The target was a STAS/SEC14 domain-containing protein from Microscilla: MSIFFNYVLNPKKMRTQISSLSNNYFTAYIDTDLDLYELYWHEASADMTDEDYQTLLSEGLKVLIDEGYISSFKYQLLDNRFNFFTISPDLQEWQHENIGKKVVETIGYYPKTAFIQNADFITQLSFEQTMEETGETAGLVRYFDNIEDAKAWLFDDA

The starting design was an 81-residue minibinder: GDEETLEAIKKILAEAESMTQRELLRSHVQLKKYYNSYVKNGLSPEVIAELEEAMDELADLLRKKKPEKEKAKKNGITIDN

This is the structural model for those sequences.
Amino acid sequence: MSIFFNYVLNPKKMRTQISSLSNNYFTAYIDTDLDLYELYWHEASADMTDEDYQTLLSEGLKVLIDEGYISSFKYQLLDNRFNFFTISPDLQEWQHENIGKKVVETIGYYPKTAFIQNADFITQLSFEQTMEETGETAGLVRYFDNIEDAKAWLFDDA
Amino acid sequence: GDEETLEAIKKILAEAESMTQRELLRSHVQLKKYYNSYVKNGLSPEVIAELEEAMDELADLLRKKKPEKEKAKKNGITIDN
Repeated sequence: MSIFFNYVLNPKKMRTQISSLSNNYFTAYIDTDLDLYELYWHEASADMTDEDYQTLLSEGLKVLIDEGYISSFKYQLLDNRFNFFTISPDLQEWQHENIGKKVVETIGYYPKTAFIQNADFITQLSFEQTMEETGETAGLVRYFDNIEDAKAWLFDDA
Repeated sequence: GDEETLEAIKKILAEAESMTQRELLRSHVQLKKYYNSYVKNGLSPEVIAELEEAMDELADLLRKKKPEKEKAKKNGITIDN
């Protein structure tokens, strides 16, 4: 029985907010039954510096590892609809070396990832370039304009 | 200062037509950082206007250019989203 089918038939399954990771820039959730991590970016992201971005991602990964949530990272949903932080090419390289590689080193694979895309062309381009820098995510990363389609795709391989 | 910022704008725009997508994005981010600093600190409205115009020009160029990696991907299966 697919995880998607169970999700549809049992709508009361609940995710847990990761309050220690959540802040004014994003809210994070974990569902240990689905092995799903969700990250929802907020409009305050427009005000971040490069240093803010680096600190948030580095400390966020540390929280996920230290609090044991990383073991539930089979799937991730990253909602960028309100993420207005444009990732420079240099910062894209940093993210690959310091976040992407660290995730793979920790769990042994890169999680299947669905993005909800931002309507701003420049900002969305920077997100796509960041994932291209990782280079080994072919078939593991896809972009959607809504959460329903994103989740359907994520769980299709279950 | 203003003179340094205006010189950066002129240099970027002079080279923009020959820039790759990555170089255009790097330049756009650089100008946006100048813009944010000027707005936050209440600096010259004239320089702010120059920054806005330059950022718009770079954005238009980015919309026209195909990523170099996407050009290679068109010989296989390309994801357009």

Every structure and binding outcome here was a prediction from a modelled interface, and none was measured.

The site on the target combined a hydrophobic patch, Phe121 and Ile122, with a stretch from Thr86 to Pro89 and several acidic side chains. The binder's second helix laid Leu25 and Val29 along that stretch and paired Arg22, Arg26 and Lys33 with the acids. Its His28 covered the patch, together with Ala59, Leu62 and Arg63 from the third helix.

Each variant was made by replacing residues in the best binder so far, which we will call the parent.

## Variant 1

With p.His28Tyr and p.Lys64Glu, predicted affinity improved. Position 28 rested against target Ile122 before and after, while position 64 made no lasting contact. Tyrosine's larger ring may have covered the isoleucine better, but the replacements were not tested separately. Both were carried forward.

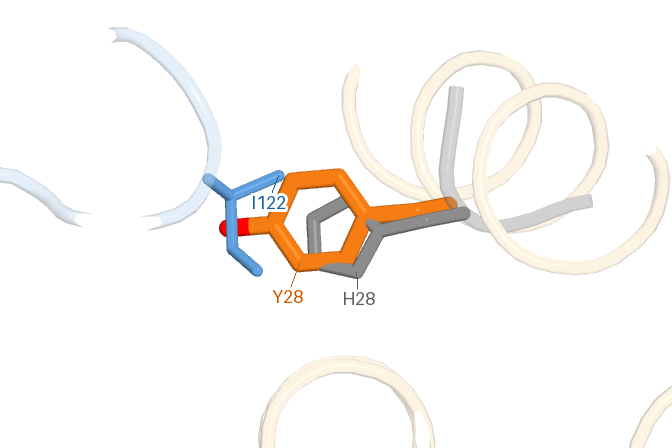
Here p.His28Tyr appears beside target Ile122, with the old side chain gray, the new one orange and target residues blue. In every panel, a dashed line is a polar contact in that particular model; the description keeps to bonds found in a majority of the models.

## Variant 2

Swapping in p.Asp80Pro left predicted binding about the same. Neither residue at this loop position engaged the target. The binder shifted and its Arg22 lost a salt bridge to target Glu133, apparently at little cost. The parent stayed.

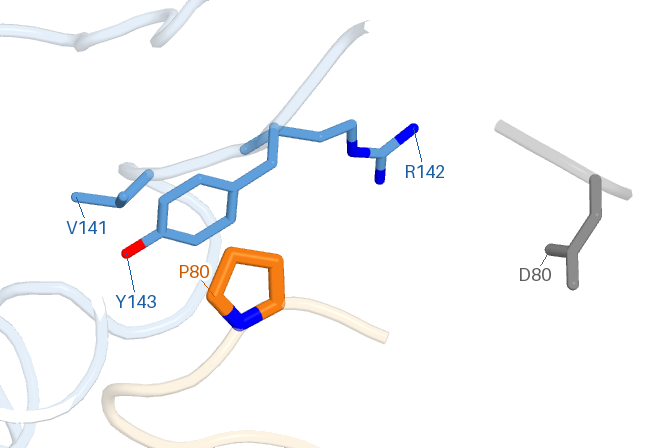
The old binder is laid onto the new pose to show p.Asp80Pro near target Val141, Arg142 and Tyr143.

## Variant 3

The pair p.Leu25Phe and p.Glu70Asp was flagged for a predicted loss of affinity. Phenylalanine kept leucine's contacts with target Pro89 and Ser126 and added Thr86 and Ser88, while position 70 no longer held a like charge near target Glu128.

However, the binder moved: its Val29 and Lys32 lost target Thr86, and its Lys33 lost target Asp50. The bulky ring may have displaced the helix, though its effect was not isolated. Neither replacement was kept.

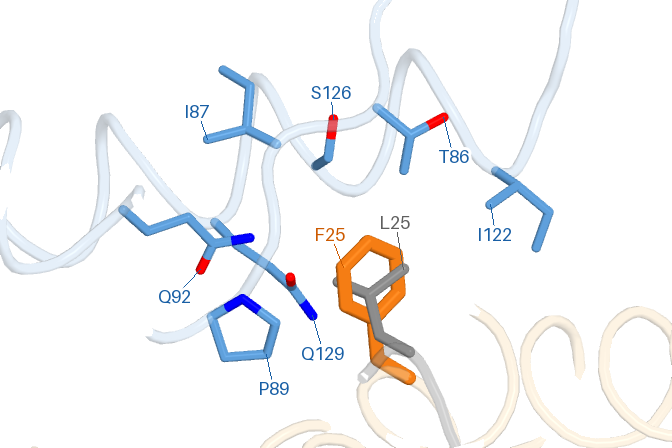
This view shows p.Leu25Phe among target residues including Thr86, Pro89 and Ser126.

## Variant 4

For p.Ala49Lys, the computed change in binding was essentially none. This third-helix position had no stable contact either way, so the added charge found no partner, and the parent remained.

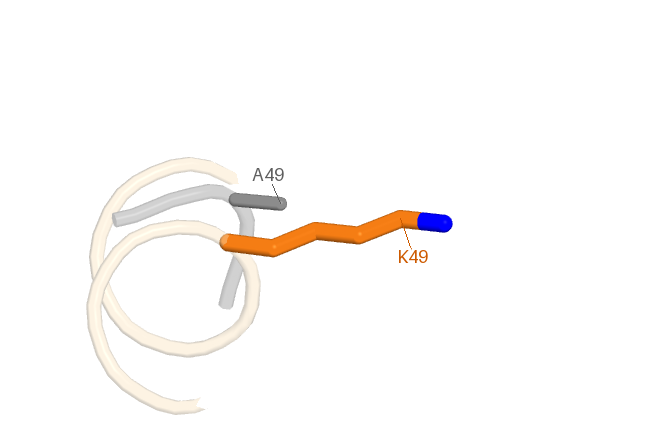
The replacement p.Ala49Lys is shown with no target residue close enough to draw.

## Variant 5

With p.Val29Ala and p.Leu62Ile, predicted affinity was compromised. Valine had touched target Thr86 and Ser88, whereas alanine reached only Ser88. Position 62 still met target Ile122, and the pose shifted. Either the smaller side chain at 29 or the altered branching at 62 could have loosened the fit, and both were dropped.

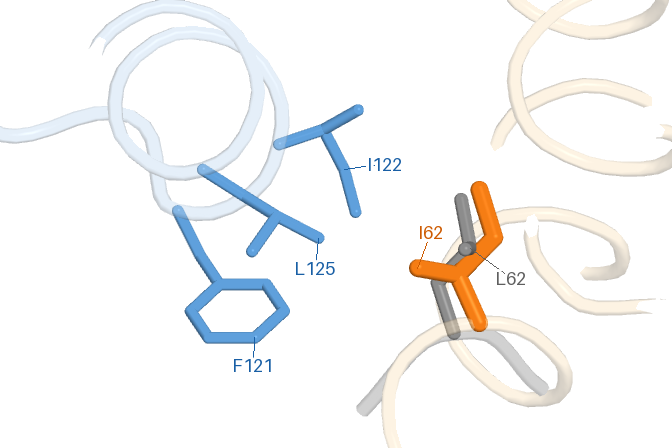
Target Phe121, Ile122 and Leu125 are drawn around p.Leu62Ile.

## Variant 6

Swapping in p.Ala59Val gave a weaker predicted binder. Valine lay against target Ile122 as alanine had, but the pose changed and binder Lys32 lost its hydrogen bond to target Thr86. There was probably little room for two extra methyl groups, and alanine stayed.

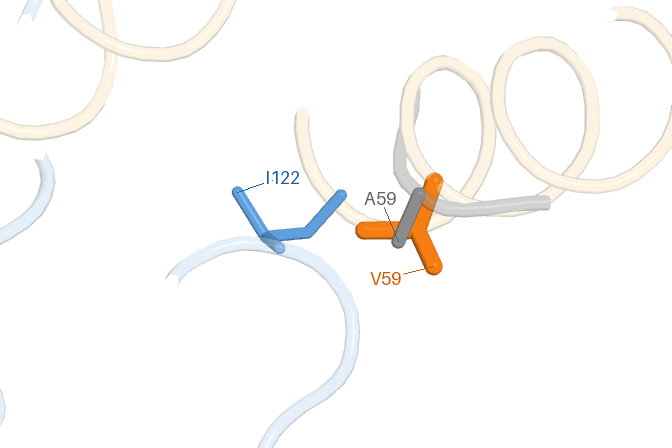
The replacement p.Ala59Val appears next to target Ile122.

## Variant 7

The combination of p.Leu25Phe, p.Val29Leu, p.Asn36Arg and p.Arg63Asp was flagged for a large predicted loss. In the parent, positions 25 and 29 had lined the target's Thr86 to Pro89 stretch, 36 had grazed target Ala46, and 63 had met target Phe121.

The variant could not be placed reliably, leaving no new contacts to interpret. Crowding at 25 and 29, or another negative charge near an acidic surface, might have contributed. It was discarded.

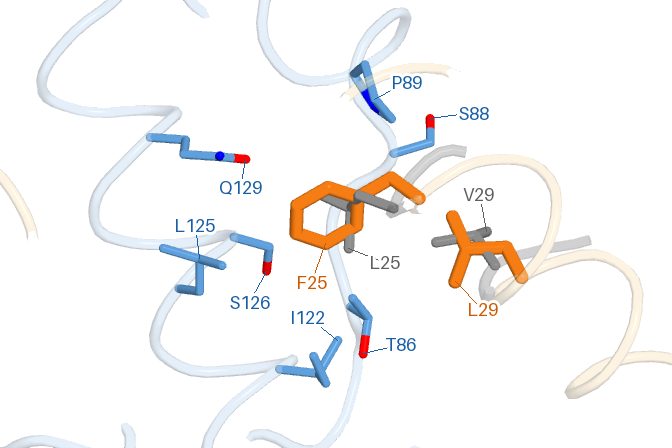
Both p.Leu25Phe and p.Val29Leu are shown with target residues including Thr86, Ser88, Pro89 and Ser126.

## Variant 8

For p.Lys32Ala, p.Arg63Phe, p.Lys69His and p.Thr78Gln, computed binding decreased. Alanine removed binder Lys32's hydrogen bonds to target Thr86 and the backbone of target Phe84. Position 63 stayed on target Phe121, and 69 remained out of contact.

In the shifted pose, binder Gln78 met target Arg142 more fully and binder Leu62 reached target Leu125. The lost hydrogen bonds plausibly outweighed these gains, though no single cause was isolated. The parent was retained.

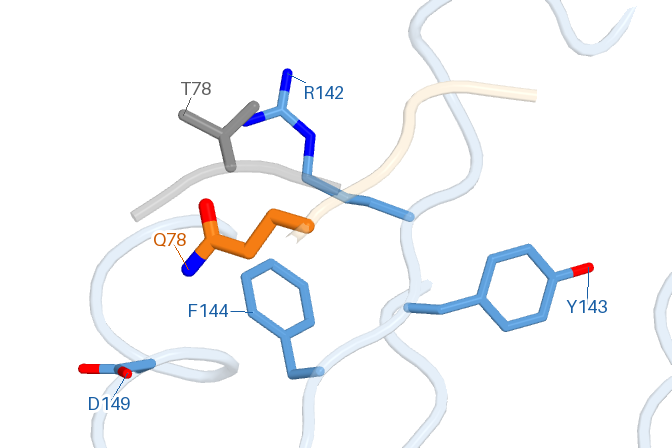
With the old binder laid onto the new pose, p.Thr78Gln appears near target Arg142, Tyr143, Phe144 and Asp149.

## Variant 9

With p.Lys71Ala, predicted affinity was essentially unaltered. Neither side chain at this third-helix position held the target. Elsewhere, binder Arg22 traded a salt bridge with target Glu133 for one with Asp90. The replacement was not kept.

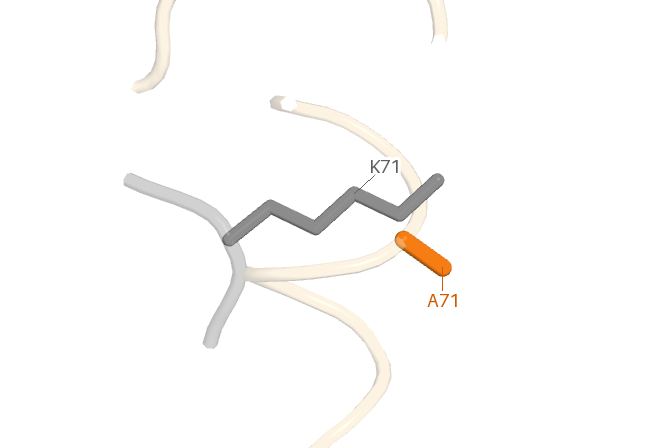
The old binder is laid onto the new pose at p.Lys71Ala, with no target residue near enough to draw.

## Variant 10

Swapping in p.Tyr35Arg, p.Lys65Ala, p.Asn75Lys and p.Asp80Pro gave a stronger predicted binder. None of these positions had made a lasting contact, and afterwards only Lys75 brushed the target, at Glu132, in a shifted pose.

The contacts did not explain the gain, although a more positive binder may have suited the acidic site. The proline had been neutral alone. All four entered the new parent.

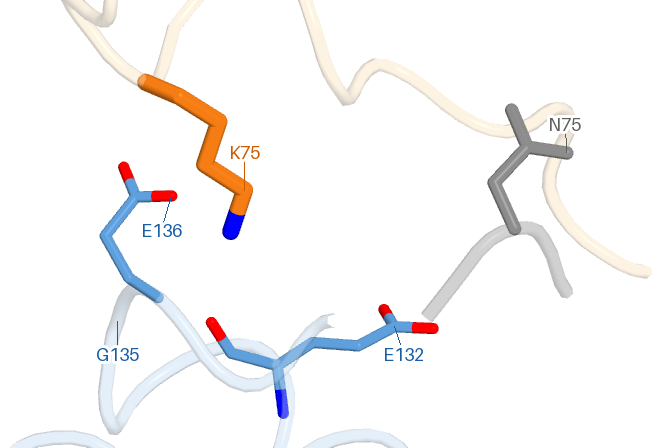
Target Glu132, Gly135 and Glu136 are drawn near p.Asn75Lys, with the old binder laid onto the new pose.

## Variant 11

The set p.Leu25Trp, p.Val29His, p.Lys32Leu and p.Ile77Trp was flagged for a steep predicted loss. No dependable model of the complex emerged. Rings at 25 and 29 may have overfilled the space along target Thr86 to Pro89, and leucine's side chain could not supply lysine's hydrogen bonds. Loop position 77 had held no contact to lose. The parent stayed.

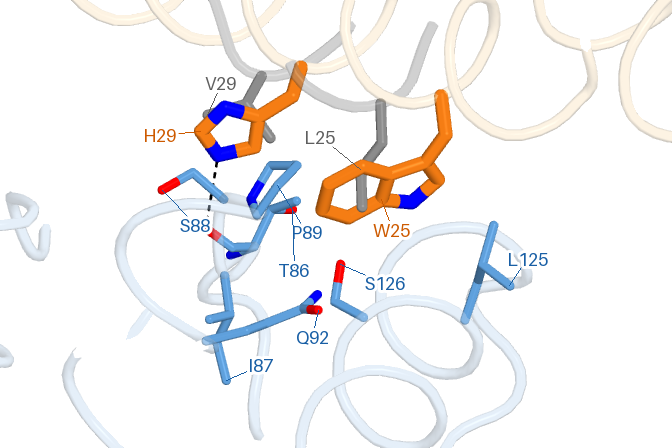
This view shows p.Leu25Trp and p.Val29His with target residues including Thr86, Ser88, Pro89 and Ser126.

## Variant 12

For p.Thr5Val, computed binding showed no real change. This first-helix position did not engage the target with or without its hydroxyl, and threonine was retained.

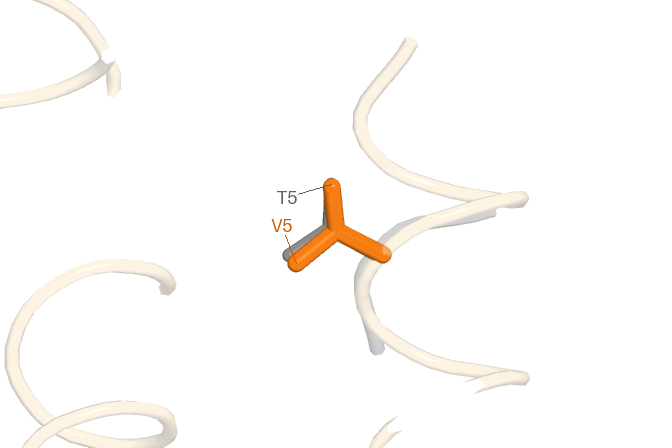
The replacement p.Thr5Val appears with no target residue within drawing range.

## Variant 13

With p.Pro67Ala, predicted affinity improved. Neither residue contacted the target, but the neighbouring binder Lys66 gained a salt bridge to target Glu128, while binder Gln21 lost its hydrogen bond to target Gln129. Proline lacks the backbone amide hydrogen that helices use, so alanine may have made the third helix more regular and positioned the lysine better. This variant became the parent.

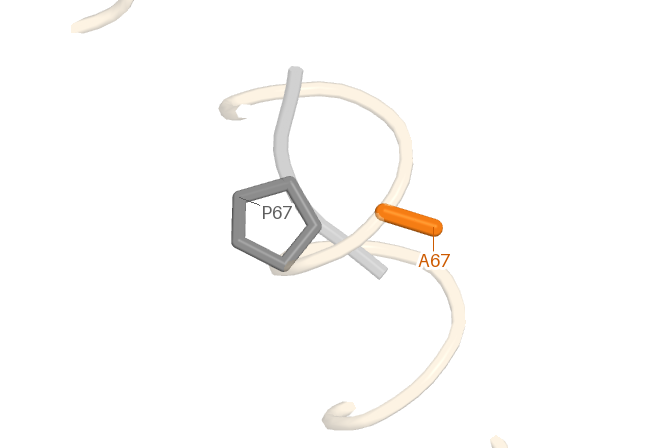
The old binder is laid onto the new pose at p.Pro67Ala, with no target residue close enough to show.

## Variant 14

Swapping in p.Arg22Lys, p.Arg26Gln, p.Tyr28Thr and p.Arg63Phe left a weaker predicted binder. Positions 22 and 26 still touched target Pro89, and lysine preserved the salt bridge to target Glu93, but neutral glutamine lost the one to target Asp90.

Positions 28 and 63 stayed on the hydrophobic patch, and binder Gln21 regained its bond to target Gln129. The missing charge pair and the smaller residue at 28 were plausible causes, neither tested alone. Nothing was carried forward.

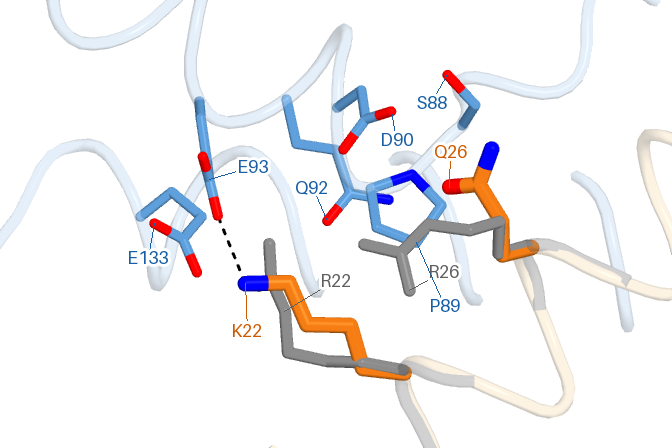
Both p.Arg22Lys and p.Arg26Gln appear with target residues including Pro89, Asp90 and Glu93.

## Variant 15

The replacement p.Arg63Pro was flagged for a large predicted loss. Position 63 let go of target Phe121, which binder Ala65 met instead as the pose shifted, and binder Lys66 lost its salt bridge to target Glu128. Proline probably distorted the third helix as well as removing a contact. It was rejected.

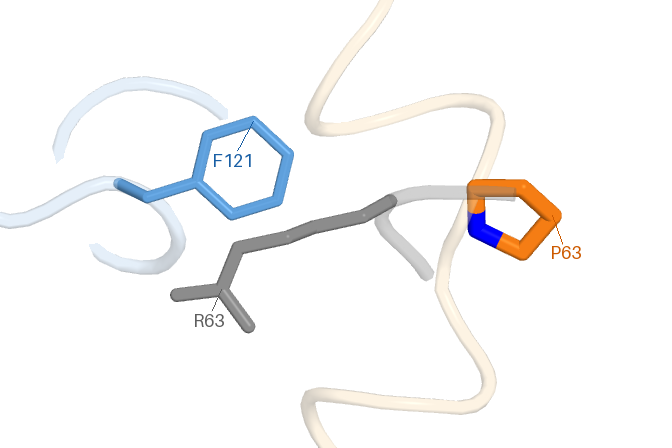
Target Phe121 is drawn beside p.Arg63Pro.

## Variant 16

For p.Arg63Met, the computed change in binding was negligible. Methionine lay against target Phe121 just as arginine had, suggesting that a long, flexible, helix-friendly side chain mattered more here than charge. The parent kept arginine.

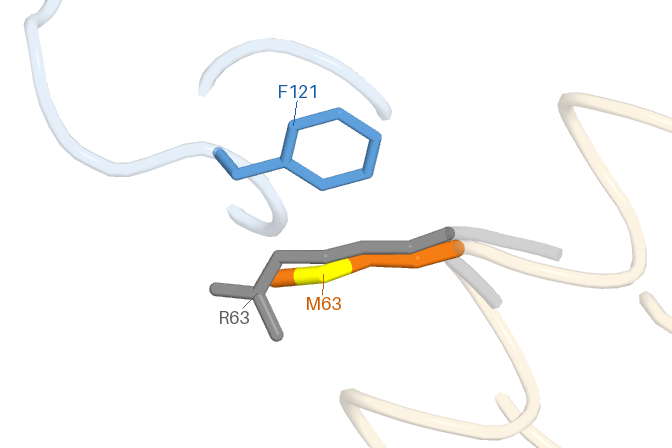
Target Phe121 is drawn beside p.Arg63Met.

## Variant 17

With p.Tyr28Met and p.Val29Gln, predicted affinity was severely compromised. Methionine still met target Ile122, and glutamine kept target Thr86 and Ser88 while adding a hydrogen bond to the Thr86 backbone. Binder Gln21 regained target Gln129, but binder Lys33 lost its salt bridge to target Asp50.

These contacts hardly explained so large a fall. Losing the ring at 28, or burying a longer polar group at 29, may have contributed. Neither was kept.

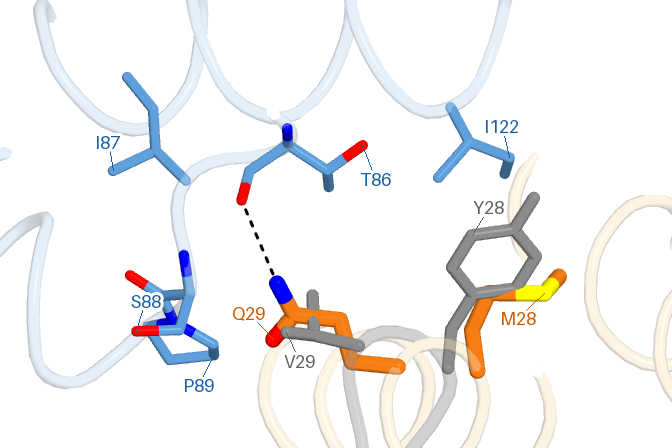
Here p.Val29Gln and p.Tyr28Met appear with target residues including Thr86, Ser88 and Ile122.

## What the predictions favored

The best design was variant 13, predicted to bind far better than the start. It carried p.His28Tyr, p.Tyr35Arg, p.Lys64Glu, p.Lys65Ala, p.Pro67Ala, p.Asn75Lys and p.Asp80Pro.

Its sequence was: GDEETLEAIKKILAEAESMTQRELLRSYVQLKKYRNSYVKNGLSPEVIAELEEAMDELADLLREAKAEKEKAKKKGITIPN

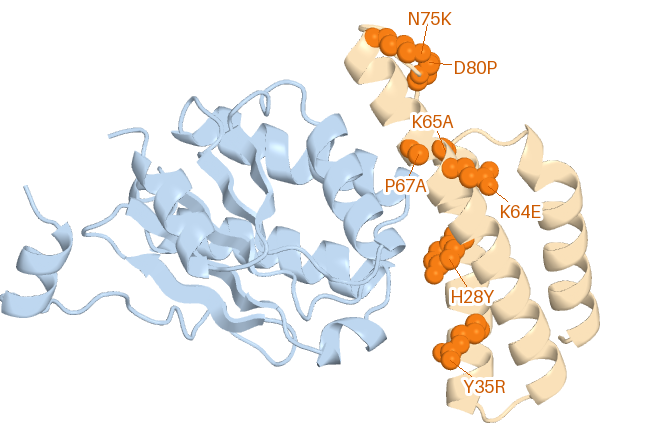
The whole complex shows the target in pale blue and the binder in pale orange, with side chains that differ from the start as orange spheres.

Along the target's Thr86 to Pro89 stretch, the predictions favored moderately sized aliphatic residues, the binder's Leu25 and Val29, with its Lys32 donating hydrogen bonds to target Phe84 and Thr86. Over target Ile122, they favored an aromatic Tyr28, a small Ala59 and Leu62 on the binder. Against target Phe121, either arginine or methionine served at position 63.

Around that core, the favored binder offered positive charges: its Arg22, Arg26, Lys33 and Lys66 paired with target Glu93, Asp90, Asp50 and Glu128, respectively.

The predictions argued against proline at third-helix positions 63 and 67, and against extra bulk at 59. Every variant that altered 25, 29 or 32 also fared worse, although always with several replacements at once. New contacts were no guarantee of stronger predicted binding when existing hydrogen bonds and salt bridges were lost along the way.